# Designing a minibinder against homogentisate 1,2-dioxygenase

The target is homogentisate 1,2-dioxygenase from Sphingomonadaceae.

Target sequence: MNRLLFLLALTPLSAQAAPDPCASSPPLAEPWTSWPQSGATTAGASASNAPRLILGKPLTATLRPTPQVQFAIPPGKATPKSHAGLFTLSVKDQARIGIALSDAAWIDAATGTTALISVDHGHGPDCSGIRKIVWFDLPPGLHTIQIASAAKPTIRIMAADARANQPQPR

Starting binder sequence: GSSSGSGSYAQRKKEMKEALKAKYKRMLKQMQAEMLAQMRAAGASPADLLKVQRMFFIIIEDMFDAIDAL

Predicted complex (target, then binder):
Amino acid sequence: MNRLLFLLALTPLSAQAAPDPCASSPPLAEPWTSWPQSGATTAGASASNAPRLILGKPLTATLRPTPQVQFAIPPGKATPKSHAGLFTLSVKDQARIGIALSDAAWIDAATGTTALISVDHGHGPDCSGIRKIVWFDLPPGLHTIQIASAAKPTIRIMAADARANQPQPR
Amino acid sequence: GSSSGSGSYAQRKKEMKEALKAKYKRMLKQMQAEMLAQMRAAGASPADLLKVQRMFFIIIEDMFDAIDAL
């Protein structure tokens, strides 16, 4: 009796009952094809100490406790006991830039102390590990990307151009 | 097969959720654009415009989370 029940339990349930919905996910489409690549950085405590994001290059960033961060602009969401950090991003020409995150957090973009307006946002593709994407129309020059209200002390971040068919040297 | 049937229901539910998100996001973005245009015509400051844009960003995120929970 026990051996028969053991065999029946192995046959119908173990392999087929709850397939991983992500097991056959298609590859990411442009501009997110490089998202799975490795890389590391430490988010800045201020705009002057912020690391540069390179278009098409994902990074796992170590964030800072929010009280240690000097934001370039007041963040749009504040959460007690959260993590934050700053990055820079340079664009050569006017571009629509997406900022992808692995986890929920608030994203702002600024030129100096002037807030830039996001033009769109949404979730990343299913099974991608991209939780959120926020889009900005960035003029040429150097900008600050602020992350605020992150629950975890690390986050994966990637900036990408909406029109990139593949990562371009910029 | 049986995985196709189960995956078919889950895929239809996922597609329905994505269609709802797209529909309500479009409606909310239109409302945002109309409100911002009225505020600009009334001489609203850049700071006031930013607050409204952030409010709509939060509303859209909350709507996405509510739909995902269905």

Every structure and outcome here comes from computation, not measurement.

1. With Lys25Arg and Lys29Arg, binding is expected to decrease relative to the reference, the best design so far, which for now is the starting binder. On the binder's first helix, both lysines form salt bridges with target Asp120, while Lys25 hydrogen-bonds to the target backbone at His121 and Lys29 at Val119. Arginine keeps the charge, so its broader tip may be the problem, but the variant cannot be placed reliably enough to tell.

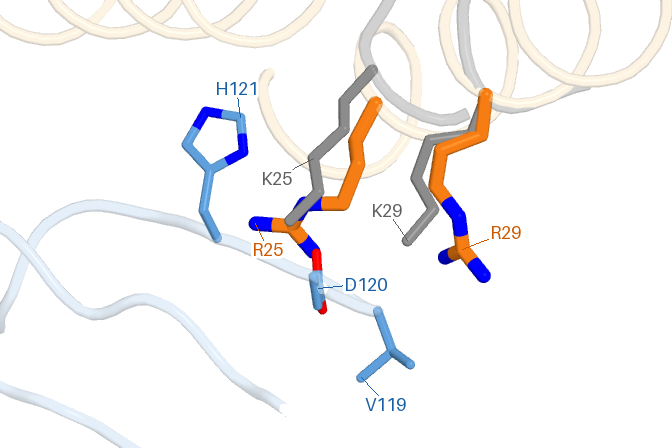
Lys25Arg and Lys29Arg, with old side chains in gray, new ones in orange, and target Val119, Asp120 and His121 in blue. Each close-up shows one of several predicted models, with close polar atoms joined by dashes; the discussion ignores those that don't recur across predictions.

2. Carrying Lys29Tyr and Arg54Leu, the binder is predicted to bind less well than the reference. Arg54, on its second helix, forms a salt bridge with target Asp108, hydrogen-bonds to the backbone of Pro74, and rests against Gly76 and Trp106. Leucine cannot make those polar contacts, and tyrosine lacks the charge that pairs Lys29 with target Asp120. Either loss could matter, and the variant's position is uncertain.

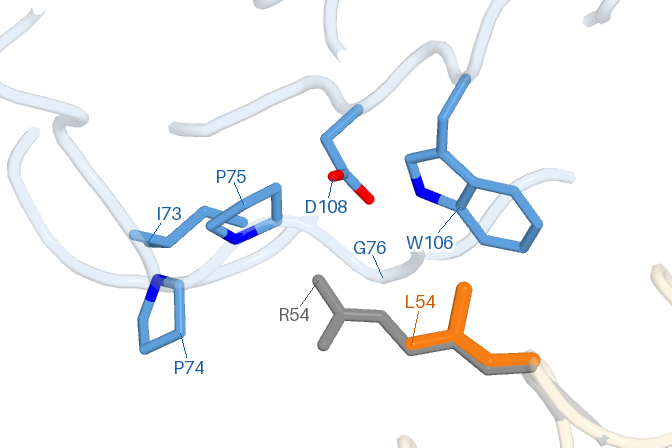
Arg54Leu overlaid on the reference pose, near target Pro74, Gly76, Trp106 and Asp108.

3. With Arg54Trp alone, the binder is expected to bind less tightly. Tryptophan could in principle stack against target Trp106, but it has no positive charge for Asp108. No dependable arrangement emerges, though the result suggests that a large, flat side chain cannot stand in for arginine here.

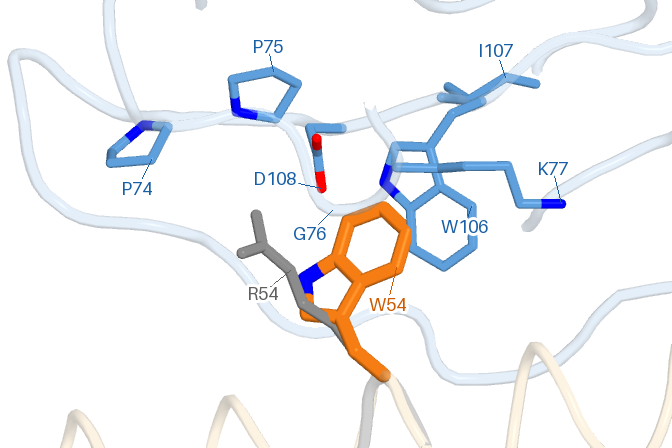
Arg54Trp overlaid on the reference pose, near target Pro74, Gly76, Trp106 and Asp108.

4. Pairing Arg54Tyr with Phe57Gln makes modelled binding drop. In the reference, binder Phe57 lies against Trp106, His121, Lys132 and Val134 on the target's strands. The variant trades that ring for a polar amide and also removes the charge facing target Asp108. Its placement is unresolved, and this comparison cannot divide the cost between the substitutions.

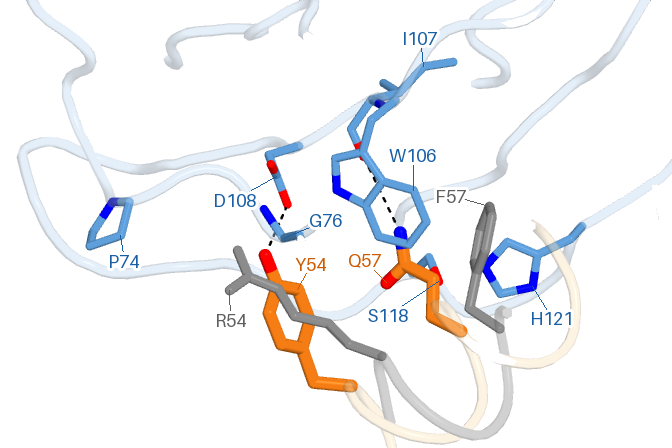
Arg54Tyr and Phe57Gln with target Pro74, Trp106, Asp108 and His121.

5. Once Gln53Arg is introduced, binding is expected to decrease relative to the reference. Both side chains reach from the binder's second helix to target Ile117, so the added charge finds no new partner. Elsewhere, binder Glu18 no longer sits near the like charge of target Asp126, which should if anything help. The contacts do not explain the decline.

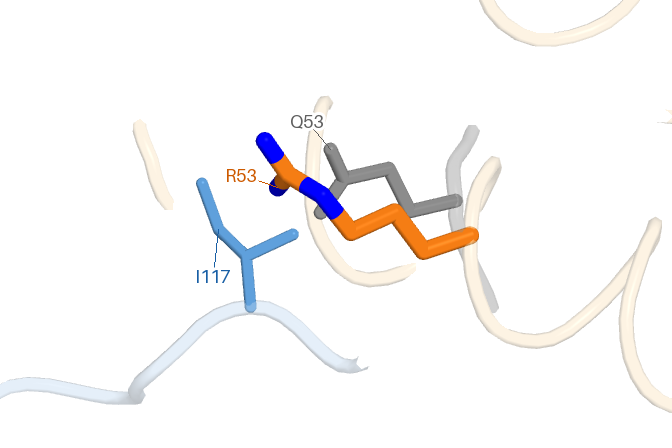
Gln53Arg beside target Ile117.

6. Carrying Phe57Leu, the binder is about unchanged in predicted binding. Leucine still meets target Trp106 and His121 but gives up the ring's contacts with Lys132 and Val134. That suggests an aromatic side chain is dispensable here. With no clear gain, the starting design remains the reference.

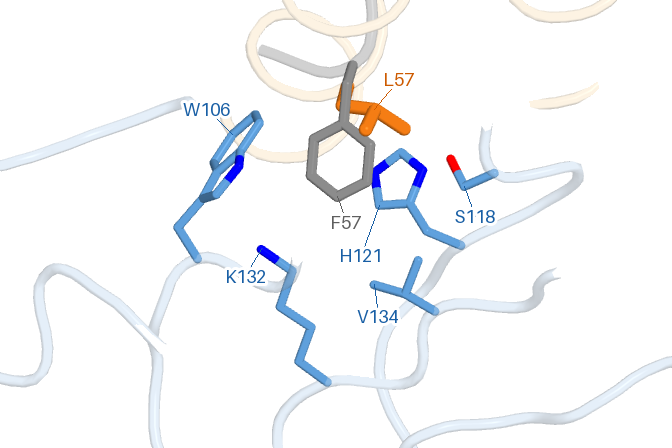
Phe57Leu with target Trp106, His121, Lys132 and Val134.

7. With Lys14Tyr and Arg54Lys, the binder is expected to bind less tightly. Tyrosine cannot form the salt bridge that links Lys14, on the first helix, to target Asp126. Lysine at binder position 54 stays positive but lacks arginine's flat, hydrogen-bonding guanidinium group. Either change could be responsible, and there is no trustworthy model of the new contacts.

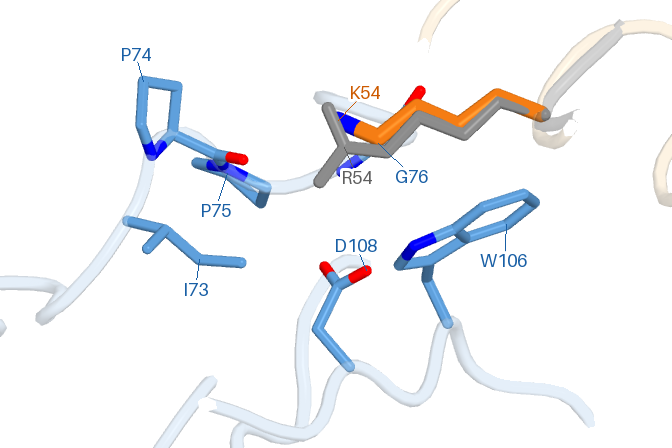
Arg54Lys overlaid on the reference pose, near target Pro74, Gly76, Trp106 and Asp108.

8. Combining Lys29Ile with Ile60Thr lowers computed binding. Isoleucine cannot reproduce the lysine's polar links to target Val119 and Asp120, while threonine offers less nonpolar surface where binder Ile60 meets target His121. Both are plausible costs, although it is unclear how this variant sits on the target.

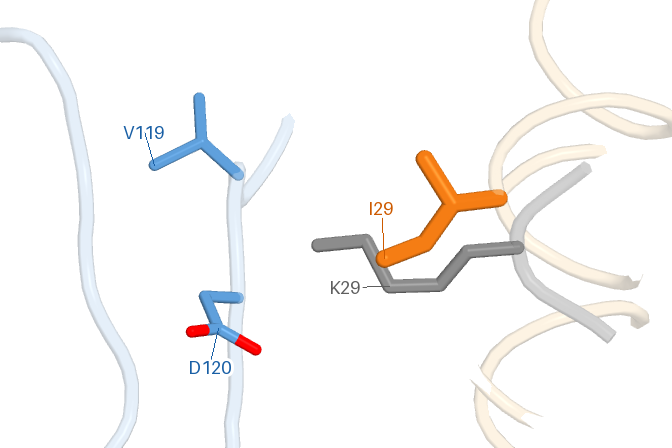
Lys29Ile beside target Val119 and Asp120.

9. Once Lys25His and Gln53Arg are combined, binding is expected to fall far below the reference. Histidine is shorter than lysine and mostly neutral, so it probably cannot maintain the links to target Asp120 and the His121 backbone. Gln53Arg alone is less damaging, which points to an added cost from Lys25His, though no reliable structure shows how.

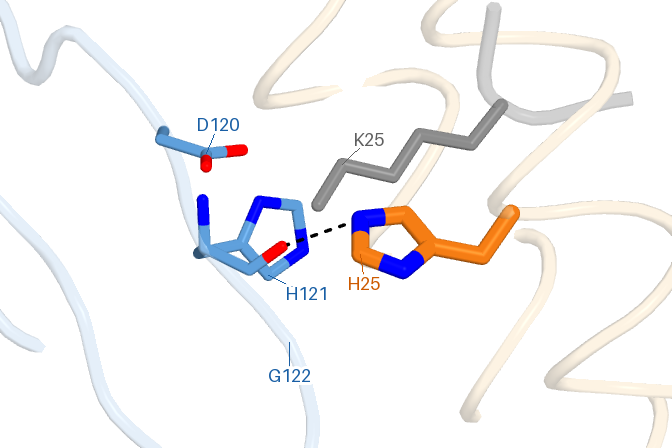
Lys25His with target Asp120, His121 and Gly122.

10. Carrying Leu50Ile and Asp65Glu, the binder has weaker predicted binding than the reference. Toward opposite ends of its second helix, Leu50 touches target Ala115 and Asp65 pairs with target Arg131. The substitutions preserve hydrophobicity and charge while altering branching and length. Shape may therefore matter at one or both sites, but the new geometry is uncertain.

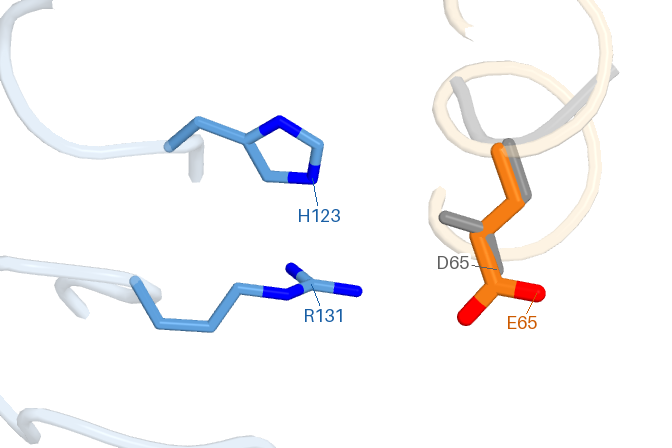
Asp65Glu overlaid on the reference pose, near target His123 and Arg131.

11. With Arg54Asn and Phe57Leu, the binder is expected to bind less tightly. Asparagine still lies against target Gly76 and Trp106, but loses the Asp108 salt bridge and the Pro74 hydrogen bond. Leucine again contacts target Trp106 and His121, while binder Lys29 loses its bridge to target Asp120. Since Phe57Leu alone is roughly neutral, the missing arginine is the likelier cause.

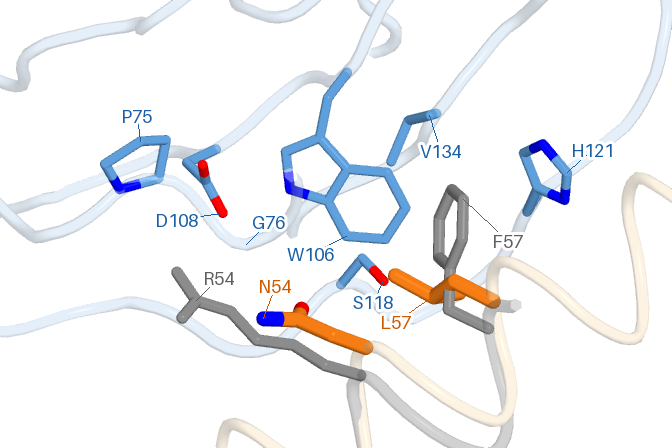
Arg54Asn and Phe57Leu with target Gly76, Trp106, Asp108 and His121.

12. Substituting Gln53Met makes modelled binding drop. Methionine contacts target Ile117 just as glutamine does, and a nonpolar side chain might seem a natural match for that neighbor. The contacts offer no clear reason for the loss, and the starting design is still the reference.

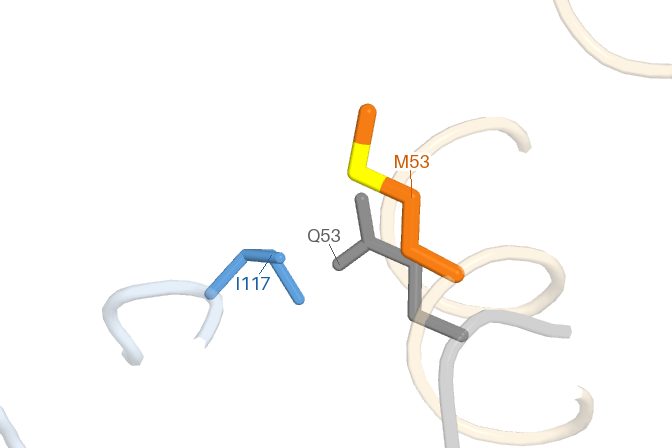
Gln53Met beside target Ile117.

13. Once Arg54Asp is introduced, binding is expected to decrease relative to the reference. The binder adopts a different pose, in which Asp54 only grazes target His121 and makes none of arginine's contacts. A short, negative side chain would face target Asp108 in the old arrangement, so repulsion may contribute to the shift.

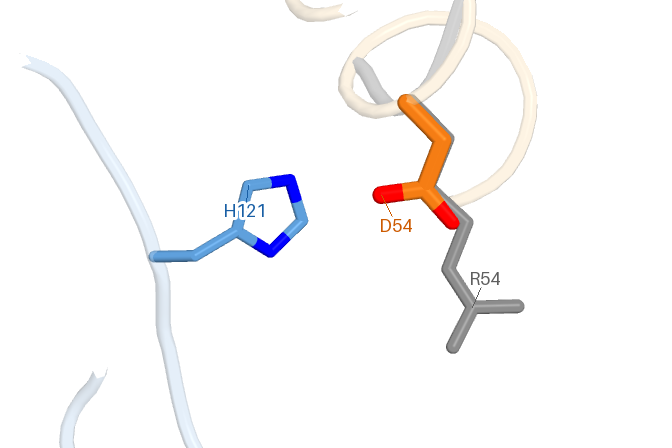
Arg54Asp near target His121, with the old binder overlaid on the new pose.

14. Carrying Gln53Asn and Phe64Ser, the binder is greatly improved in predicted binding and becomes the new reference. Asparagine, a carbon shorter than glutamine, keeps the contact with target Ile117 and adds hydrogen bonds to the backbone and side chain of Ser118. Serine gives up phenylalanine's packing against target Gly122 and His123, and merely brushes the latter. The better-placed amide is an appealing explanation, but neither substitution is tested alone, so the gain belongs to the pair.

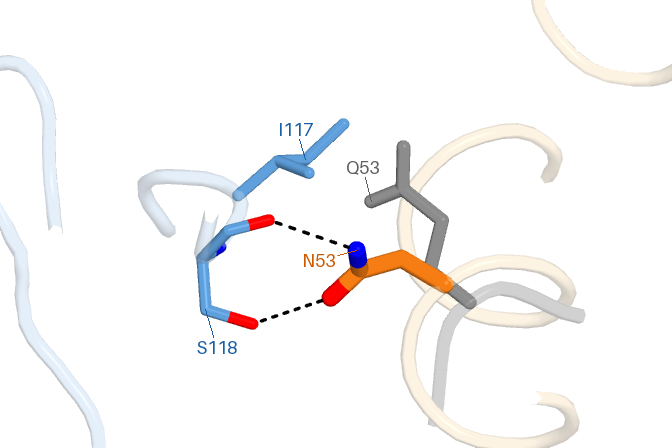
Gln53Asn with target Ile117 and Ser118.

15. With Ala10Glu and Leu50Ile added to the new reference, the binder is expected to bind less tightly. Position 10, on its first helix, makes no lasting contact with the target in either form. Binder Ile50 retains the contact with target Ala115 and also reaches Ile117. These contacts do not account for the decline, and neither substitution is kept.

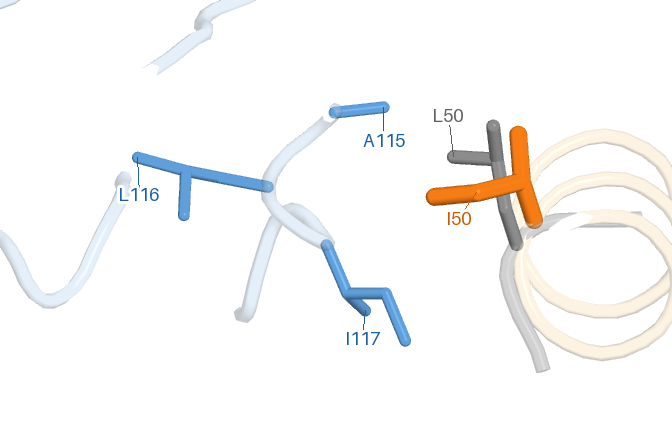
Leu50Ile with target Ala115, Leu116 and Ile117.

16. Adding Phe57Gln raises modelled binding, and this variant becomes the reference. Glutamine stays against target Trp106 and His121, giving up the packing with Lys132 and Val134 and a hydrogen bond from its own backbone to His121. Elsewhere, binder Leu50 gains contact with target Ile117 and binder Asp65 regains its bridge to target Arg131, while Lys29 loses its hydrogen bond to target Val119. A slimmer side chain may let the helix settle better. The same substitution appears in variant 4, but there it comes without Arg54, Asn53 or Ser64.

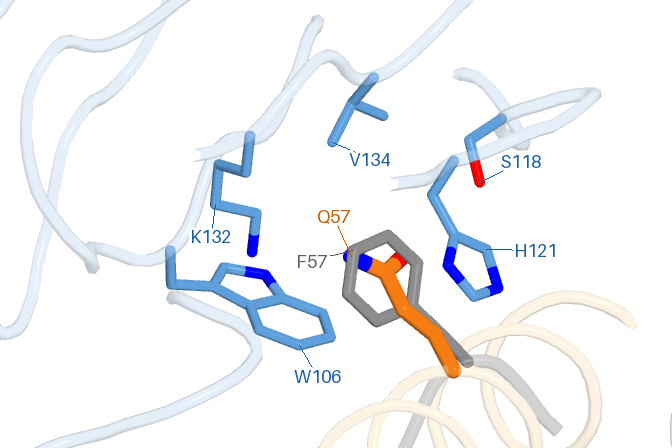
Phe57Gln with target Trp106, His121, Lys132 and Val134.

17. Once Glu61His is introduced, binding is expected to fall sharply relative to the reference. Glu61, on the binder's second helix, forms a salt bridge with target Lys132, whereas histidine leans against Trp106 and His121. Binder Ile58, Asp62 and Ser64 gain contacts with target Gly76, Lys77 and His121, respectively. However, Lys29 loses its bridge to target Asp120, and Asn53 its hydrogen bonds to target Ser118. The glutamate seems to help hold the wider interface in register, and it stays.

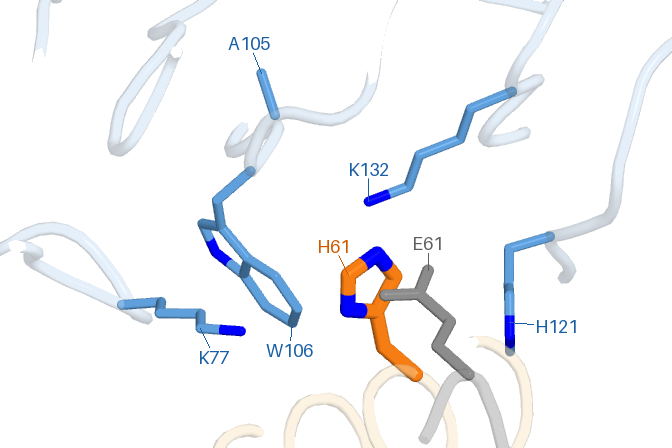
Glu61His with target Lys77, Trp106, His121 and Lys132.

18. Carrying Arg54Asp and Gln57Ile, the binder is predicted to bind less well than the reference. Asp54 still touches target Trp106 but puts a negative charge near Asp108, where arginine makes a salt bridge. Ile57 keeps glutamine's contacts with target Trp106 and His121. Binder Lys29 gains a hydrogen bond to the target's His121 backbone, and Leu50 leaves target Ala115. Charge repulsion is a likely cost, though the isoleucine may also contribute.

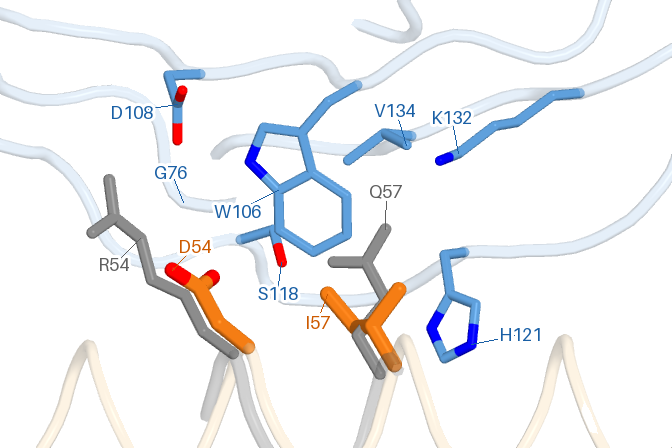
Arg54Asp and Gln57Ile with target Trp106, Asp108 and His121.

The best design overall is variant 16, which carries Gln53Asn, Phe57Gln and Phe64Ser. Its predicted binding is far better than the starting design's, and its interface is modelled with confidence.

Final binder sequence: GSSSGSGSYAQRKKEMKEALKAKYKRMLKQMQAEMLAQMRAAGASPADLLKVNRMFQIIIEDMSDAIDAL

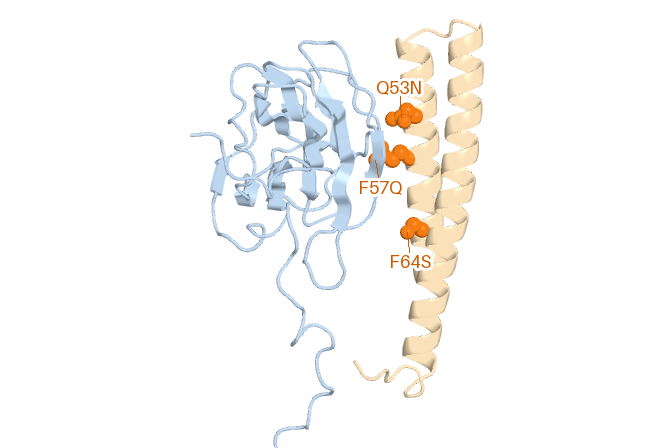
The final complex, with the target in pale blue, the binder in pale orange, and side chains that differ from the start as orange spheres.

Against this target, the predictions favor a binder with well-matched charges. Arginine at binder position 54 pairs with target Asp108, bonds to the Pro74 backbone and lies against Gly76 and Trp106, and every variant that replaces it fares worse. Glutamate at 61 suits target Lys132. The best design also keeps lysines at 25 and 29 for target Asp120 and aspartate at 65 for target Arg131, although these are only varied alongside other positions.

Around those charges, the predictions favor modest polar side chains: asparagine at 53 to bond with target Ser118, together with serine at 64, and glutamine at 57 against target Trp106 and His121. Nonpolar packing comes from binder Leu50 on target Ala115 and Ile117, Ile58 on target Lys77 and Trp106, and Ile60 on target His121. The changes to avoid are removing or reversing the charge at binder position 54, placing histidine at 61 or probably at 25, and using the longer arginine or methionine at 53.